Side-chain recognition between a nanobody and an archaeal cupin

The surface this nanobody covers is made mostly of loops, together with a stretch of strand and a few helical residues. It belongs to a cupin type-2 domain-containing protein from unclassified Candidatus Bathyarchaeota, and the sequence shown may be only one domain of that protein.

Target sequence: MVSQDRESVFRRTDNKANATTDTTKIDFFEIHPNFKVRVVGNGSNMTMIYLIAQPGATLPEHKHPHEHLGYCLKGEGTFRIGDETYAIRKDHSFTIPPNIPHSLKITSKEEYVAIEVFSPSRPDLLRKTFKPEETK

Starting nanobody: QVQLVETGGGLVQPGGSLKLSCAASGSISNIDLWGWYRQAPGKQRELVATMSNGGLIESEDSVKGRFTISRDNAKNTVYLQMNSLKPEDTAVYYCNAIILVNGARRYWGQGTQVTVSS

The predicted pose of the binder on its target:
């Protein structure tokens, strides 16, 4: 028999369409000169960013407590992860354990593009992606 | 769209307490980051405290130990418990929410005045 009360249940089901995001309207911010990112996904335990970097740019050595995964969509670079050096290019992925120092140099003549995921989540990156507007 | 409404501001003596509330209404999705900001006369708006959807909390050093951010997800409401209030806490307090889904943007409330004076 048809149920009239399914709208409250389907409100939660209708909100599943709200679990996707058109990221084309999300602004970038620069995390470092010639490296810009935007948050494109965020859950309680993970944050996903979209990163674009310019040819020749270097992201200096740093570390963070977050486990860090990535996938290269375009371009090429050289990762230093811990004491080892790795090439990364289209369709390569990387895994950086918590607190392991790493750096990235873009070696391609084209832009480097990657998707990266952090766990635990990165609310600091959310705040930077969605900067507060200044008041007059 | 989403509307944020703050309540709980007012006039209070130094050393007193206030609890601010901010309720979100409208086309509500999961709130990715709750925030409280404040703006004192003649000053820039500054961050006070944030809480992520996973419960991670950040607070400004000047309010640590005195202000506590909390939430009730069932009510889409965030709170700011303000204790040991000082005259320098006088400001308009703004609720803020970042929602990544459906238009991926930051929302602001209209603000609530907190005045701490003798």
């Amino acid at each position: 028999m048809v149920s009239q009360d399914r709208e409250s249940v389907f409100r939660r089901t209708d909100n599943k369409a709200n679990a996707t995001t058109d990221t084309t309207k999300i602004d970038f911010f620069e995390i470092h000169p010639n490296f810009k990112v935007r948050v494109v996904g965020n859950g309680s335990n993970m944050t996903m960013i979209y990163l674009i970097a310019q040819p020749g740019a270097t992201l200096p050595e740093h570390k963070h407590p977050h486990e860090h995964l990535g996938y290269c969509l375009k371009g090429e670079g050289t990762f230093r992860i811990g004491d080892e050096t790795y090439a990364i290019r289209k369709d390569h992925s990387f895994t950086i354990p918590p607190n392991i120092p790493h750096s990235l140099k873009i070696t391609s003549k084209e832009e480097y593009v990657a998707i990266e995921v952090f766990s635990p989540s990165r609310p600091d990156l959310l705040r930077k992606t969605f900067k507060p507007e200044e008041t007059k | 769209q989403v509307q944020l409404v703050e309540t709980g501001g007012g006039l209070v003596q130094p050393g007193g307490s206030l609890k601010l509330s901010c309720a979100a209404s409208g086309s509500i999705s999961n709130i990715d980051l709750w925030g409280w900001y404040r703006q004192a006369p003649g000053k820039q708006r500054e961050l006070v405290a944030t809480m992520s959807n996973g419960g991670l909390i950040e607070s400004e050093d000047s309010v640590k130990g005195r202000f506590t951010i909390s939430r009730d997800n069932a009510k889409n409401t965030v709170y700011l418990q303000m204790n040991s209030l000082k005259p320098e806490d006088t400001a308009v307090y703004y609720c803020n929410a970042i929602i990544l889904v459906n238009g991926a943007r930051r929302y602001w409330g209209q603000g609530t005045q907190v005045t701490v004076s003798s």

All structures and binding outcomes here are computational predictions, not measurements. Residues are numbered sequentially along each chain, without an antibody numbering scheme. Every substitution is in the nanobody, and each design is compared with the parent sequence, meaning the best one so far.

1. D32→G in CDR1 with A104→L in CDR3 is predicted to weaken binding. In the parent sequence, D32 hydrogen-bonds to the target's N42, and A104 lies against the target's I26 and F130. Glycine removes the hydrogen-bonding group, while leucine may crowd the space that alanine fills. The new complex cannot be placed reliably, so neither explanation can be checked.

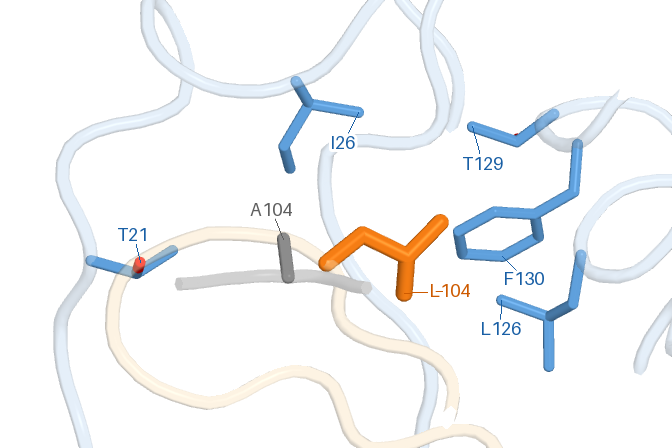
A104→L near the target's T21, I26, L126 and F130, with the old side chain in gray, the new one in orange and target residues in blue. In every panel, a dashed line is a polar contact in that particular model; only those that persist from model to model count as bonds in the text.

2. The CDR1 pair I28→Y and L33→Q is disfavored by the calculation. I28 has no lasting contact with the target, whereas L33 rests against the target's R127. A polar glutamine may be a poorer partner for the hydrocarbon portion of that arginine, but the binding geometry is now uncertain and the tyrosine could also be responsible.

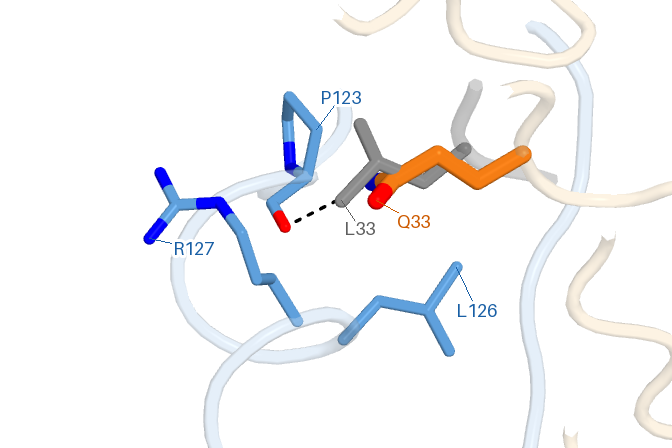
L33→Q beside the target's P123, L126 and R127.

3. With R106→Y alone in CDR3, the modelled interaction gets weaker. The arginine hydrogen-bonds to the target backbone at R127 and F130 and lies along F130, K131 and P132. Tyrosine probably cannot reproduce this combination of flexible reach and hydrogen-bond donors, although no dependable structure emerges to show what it does instead.

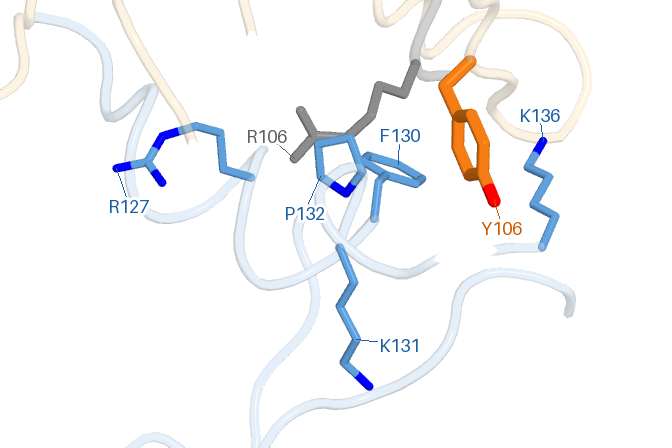
R106→Y with the target's R127, F130, K131 and P132.

4. L56→I in CDR2 is computed to be favorable. Leucine touches the target's P123; isoleucine keeps that contact and also reaches S121, as the nanobody shifts on the surface. The two side chains are isomers, so the advantage plausibly comes from shape, with branching nearer the backbone suiting the surface around the proline. I56 enters the parent sequence.

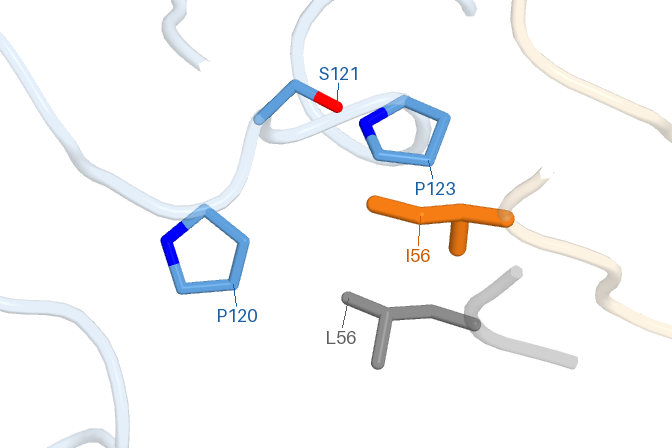
L56→I next to the target's P120, S121 and P123.

5. Combining D32→Q with R106→P is predicted to weaken binding. Glutamine preserves the hydrogen bond to the target's N42 and also leans against that residue. Proline meets the target's F130 but gives up the arginine's contacts with K131 and P132. The nanobody moves, bringing its framework Y37 against the target's E133. Proline's short reach and backbone constraint are plausible costs, though their effect cannot be separated from the glutamine's.

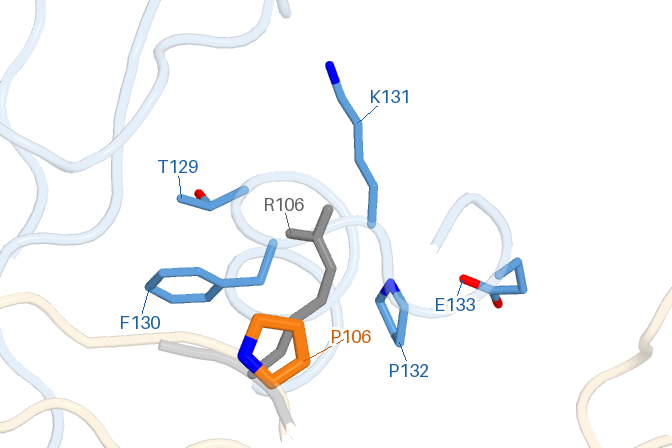
R106→P alongside the target's F130, K131, P132 and E133.

6. S29→F in CDR1 together with L100→I in CDR3 makes the modelled interaction stronger. Serine has no consistent partner, but phenylalanine reaches the target's A17 and A19, laying a nonpolar ring over small loop residues. I100 retains the backbone hydrogen bond to the target's T21 and the contacts with G41, N42 and F130, and adds L126. Elsewhere, the nanobody's D32 and N53 gain contact with the target's N42 and G43, respectively, while I56 leaves the target's S121. Either substitution may supply the benefit, and both are carried forward.

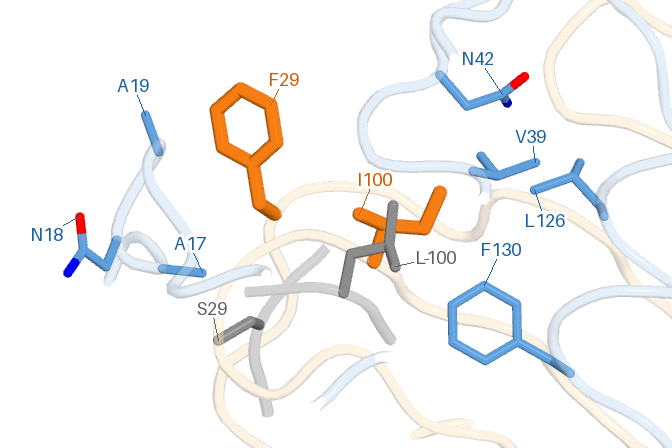
L100→I and S29→F among the target's A17, A19, N42, L126 and F130.

7. N30→G in CDR1 with G103→N in CDR3 leaves predicted binding essentially unchanged. Position 30 has no persistent target contact in either form. G103 only grazes the target's T21, and asparagine finds no regular partner, although the nanobody's neighboring N102 gains a backbone hydrogen bond to T21. Both substituted positions appear peripheral, and the parent sequence stays as it is.

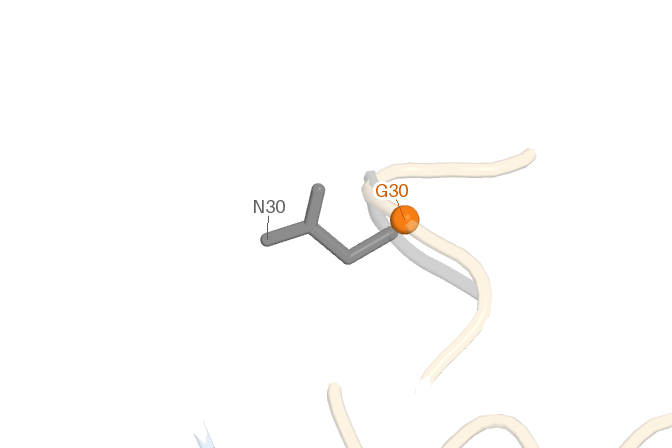
N30→G, with no target residue close enough to be drawn.

8. N53→A in CDR2 with R106→E is computed to be strongly unfavorable. N53 sits against the target's G43 and S44, which alanine may be too short to reach. R106 hydrogen-bonds to the backbone of the target's F130 and extends over K131 and P132, and a charged glutamate cannot act as a donor in its place. These are tentative explanations, since the calculation yields no trustworthy arrangement of the complex.

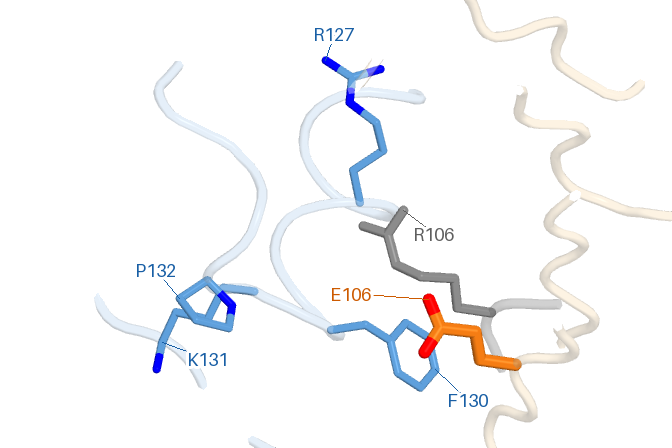
R106→E near the target's R127, F130, K131 and P132.

9. The calculation favors the adjacent CDR3 substitutions V101→L and N102→S. Valine touches the target's A19 and T20, and the longer leucine extends this coverage to T21. N102 contacts the target's N18 and makes a backbone-to-backbone hydrogen bond with T20, whereas serine holds neither. The nanobody's D32 gains contact with the target's L126, while I100 loses it and R106 leaves the target's K131. Broader nonpolar coverage of the loop may outweigh the lost hydrogen bond, but the substitutions are not tested apart. Both join the parent sequence.

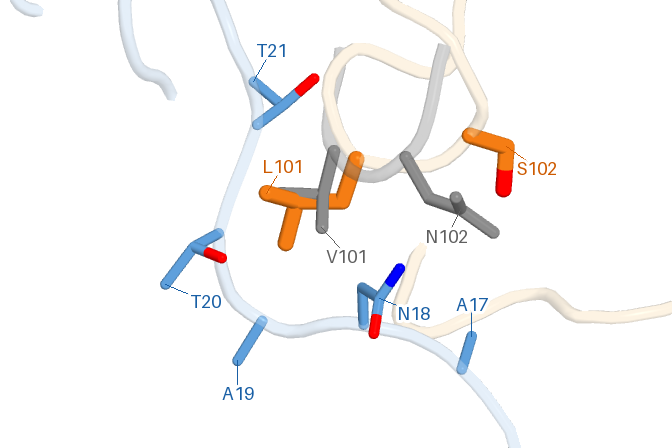
V101→L and N102→S along the target loop from A17 to T21.

10. F29→L with I100→F is predicted to weaken binding markedly. At position 29, leucine keeps the target's N18 but loses A19. F100 preserves the backbone hydrogen bond to the target's T21 and spreads onto I26, V39 and V40. Meanwhile, the nanobody's D32 no longer rests against the target's N42 and L126, and N53 leaves the target's G43. The larger ring may win its contacts by displacing its neighbors, and the smaller residue at 29 may add to the cost.

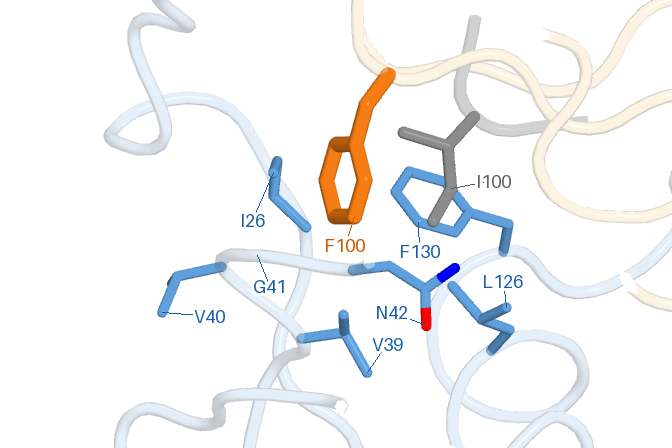
I100→F amid the target's I26, V39, V40, G41 and F130.

11. A104→V by itself is strongly disfavored by the calculation. Alanine touches the target's I26, and valine reaches F130 as well. The nanobody's I100 and R106 also gain contacts, but CDR1 suffers: F29 loses the target's A19, and D32 no longer lies against N42 and L126. The added bulk apparently disturbs how the loops sit together, so a local gain in contact need not improve the whole interface.

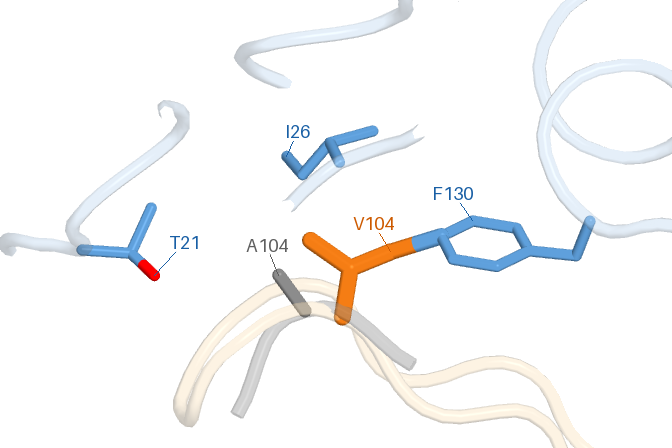
A104→V facing the target's T21, I26 and F130.

12. With S52→R and G54→A in CDR2, the modelled interaction becomes much weaker. Arginine keeps serine's contact with the target's P123 and adds hydrogen bonds to the backbone and side chain of S121. Alanine settles against the target's S44, which glycine only brushes. However, the nanobody's I56 loses the target's P123, and its framework R45 loses T135. Larger side chains may crowd CDR2 by more than the new hydrogen bonds can repay.

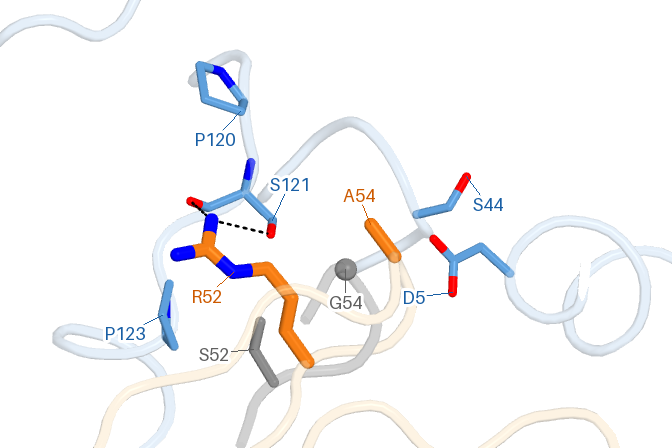
S52→R and G54→A near the target's S44, S121 and P123.

13. R105→S with R106→F in CDR3 is computed to be highly unfavorable. Position 105 only skims the target's F130, before and after. F106 lies against the target's F130 and P132 but cannot make arginine's hydrogen bond to the F130 backbone. The nanobody shifts, gaining contacts through Y37, N96 and I100 while R45 leaves the target's T135. Together with design 3, this suggests that an aromatic ring is a poor replacement for R106, although the serine may contribute.

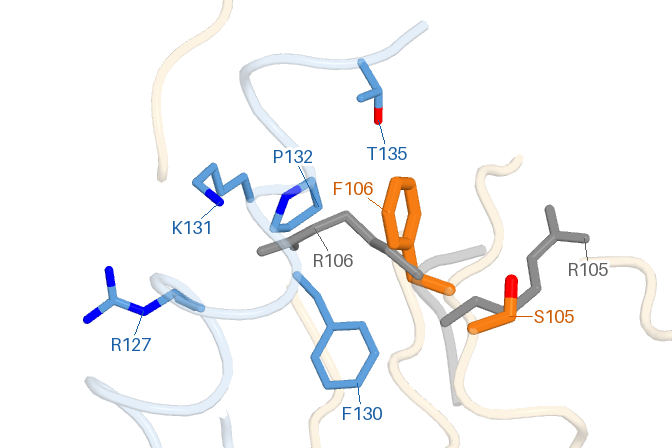
R106→F and R105→S by the target's F130, K131, P132 and T135.

14. L33→W with G54→H is predicted to weaken binding substantially. Tryptophan touches the same target residues as leucine, L126 and R127. Histidine reaches the target's P120 and S44, hydrogen-bonding to the backbone of the latter. Elsewhere some contacts form, but the nanobody's D32 loses the target's L126 and Y37 loses P132. Extra bulk or the loss of glycine's flexibility could be responsible; the contacts do not settle the cause.

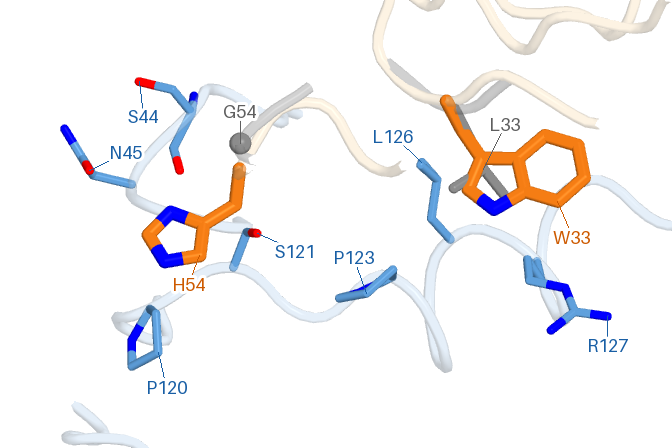
L33→W and G54→H with the target's S44, P120, L126 and R127.

15. The calculation strongly disfavors I98→L with A104→G in CDR3. Leucine meets the target's L126 and F130 just as isoleucine does, but glycine loses the target's I26 and only grazes F130. The backbone hydrogen bond from the nanobody's I100 to the target's T21 disappears, as does the contact of D32 with L126. Removing the alanine methyl may loosen CDR3, though the altered branching at 98 could also matter.

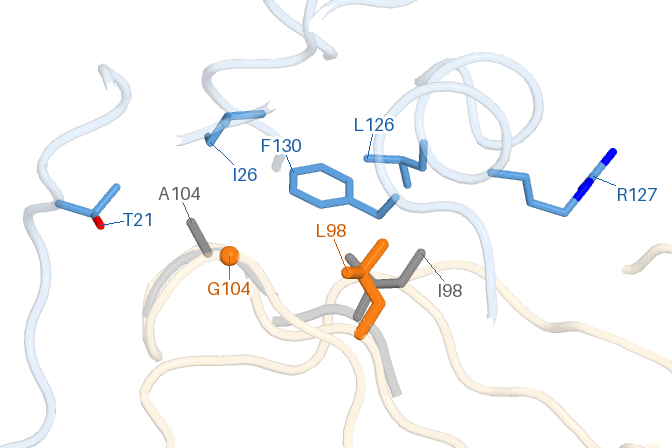
I98→L and A104→G around the target's T21, I26, L126 and F130.

The best sequence overall is that of design 9, carrying S29→F, L56→I, L100→I, V101→L and N102→S. Its predicted binding is much stronger than that of the starting nanobody, and its interface is modelled with confidence.

Final nanobody: QVQLVETGGGLVQPGGSLKLSCAASGSIFNIDLWGWYRQAPGKQRELVATMSNGGIIESEDSVKGRFTISRDNAKNTVYLQMNSLKPEDTAVYYCNAIIILSGARRYWGQGTQVTVSS

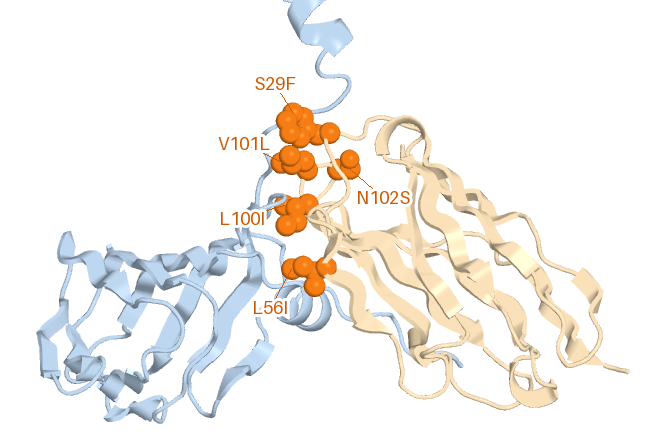
The final complex, with the target in pale blue, the nanobody in pale orange and the side chains that differ from the start as orange spheres.

For this target, the predictions favor closely fitted nonpolar side chains supported by specific polar contacts. The nanobody's L33, I98 and I100 cover the target's L126, R127 and F130, with the I100 backbone bonded to the target's T21. F29 and L101 cover the target loop from N18 to T21, although each arrives with a second substitution. Single substitutions give the clearest preferences: isoleucine over leucine at 56, beside the target's P123; alanine over valine at 104, against I26; and arginine over tyrosine at 106, along F130 to P132.

The best model also retains the hydrogen bond from the nanobody's D32 to the target's N42 and the salt bridge from E58 to the target's R127. Framework residues Y37 and W108 flank the target's P132, and Q39 and R45 meet T135, but these residues and E58 are never varied. The predictions argue against replacing R106 or changing the size of A104 and, less directly, against added bulk at 33, 52, 54 and 100. New contacts are worth little in these models when they come at the expense of the fit of the neighboring loops.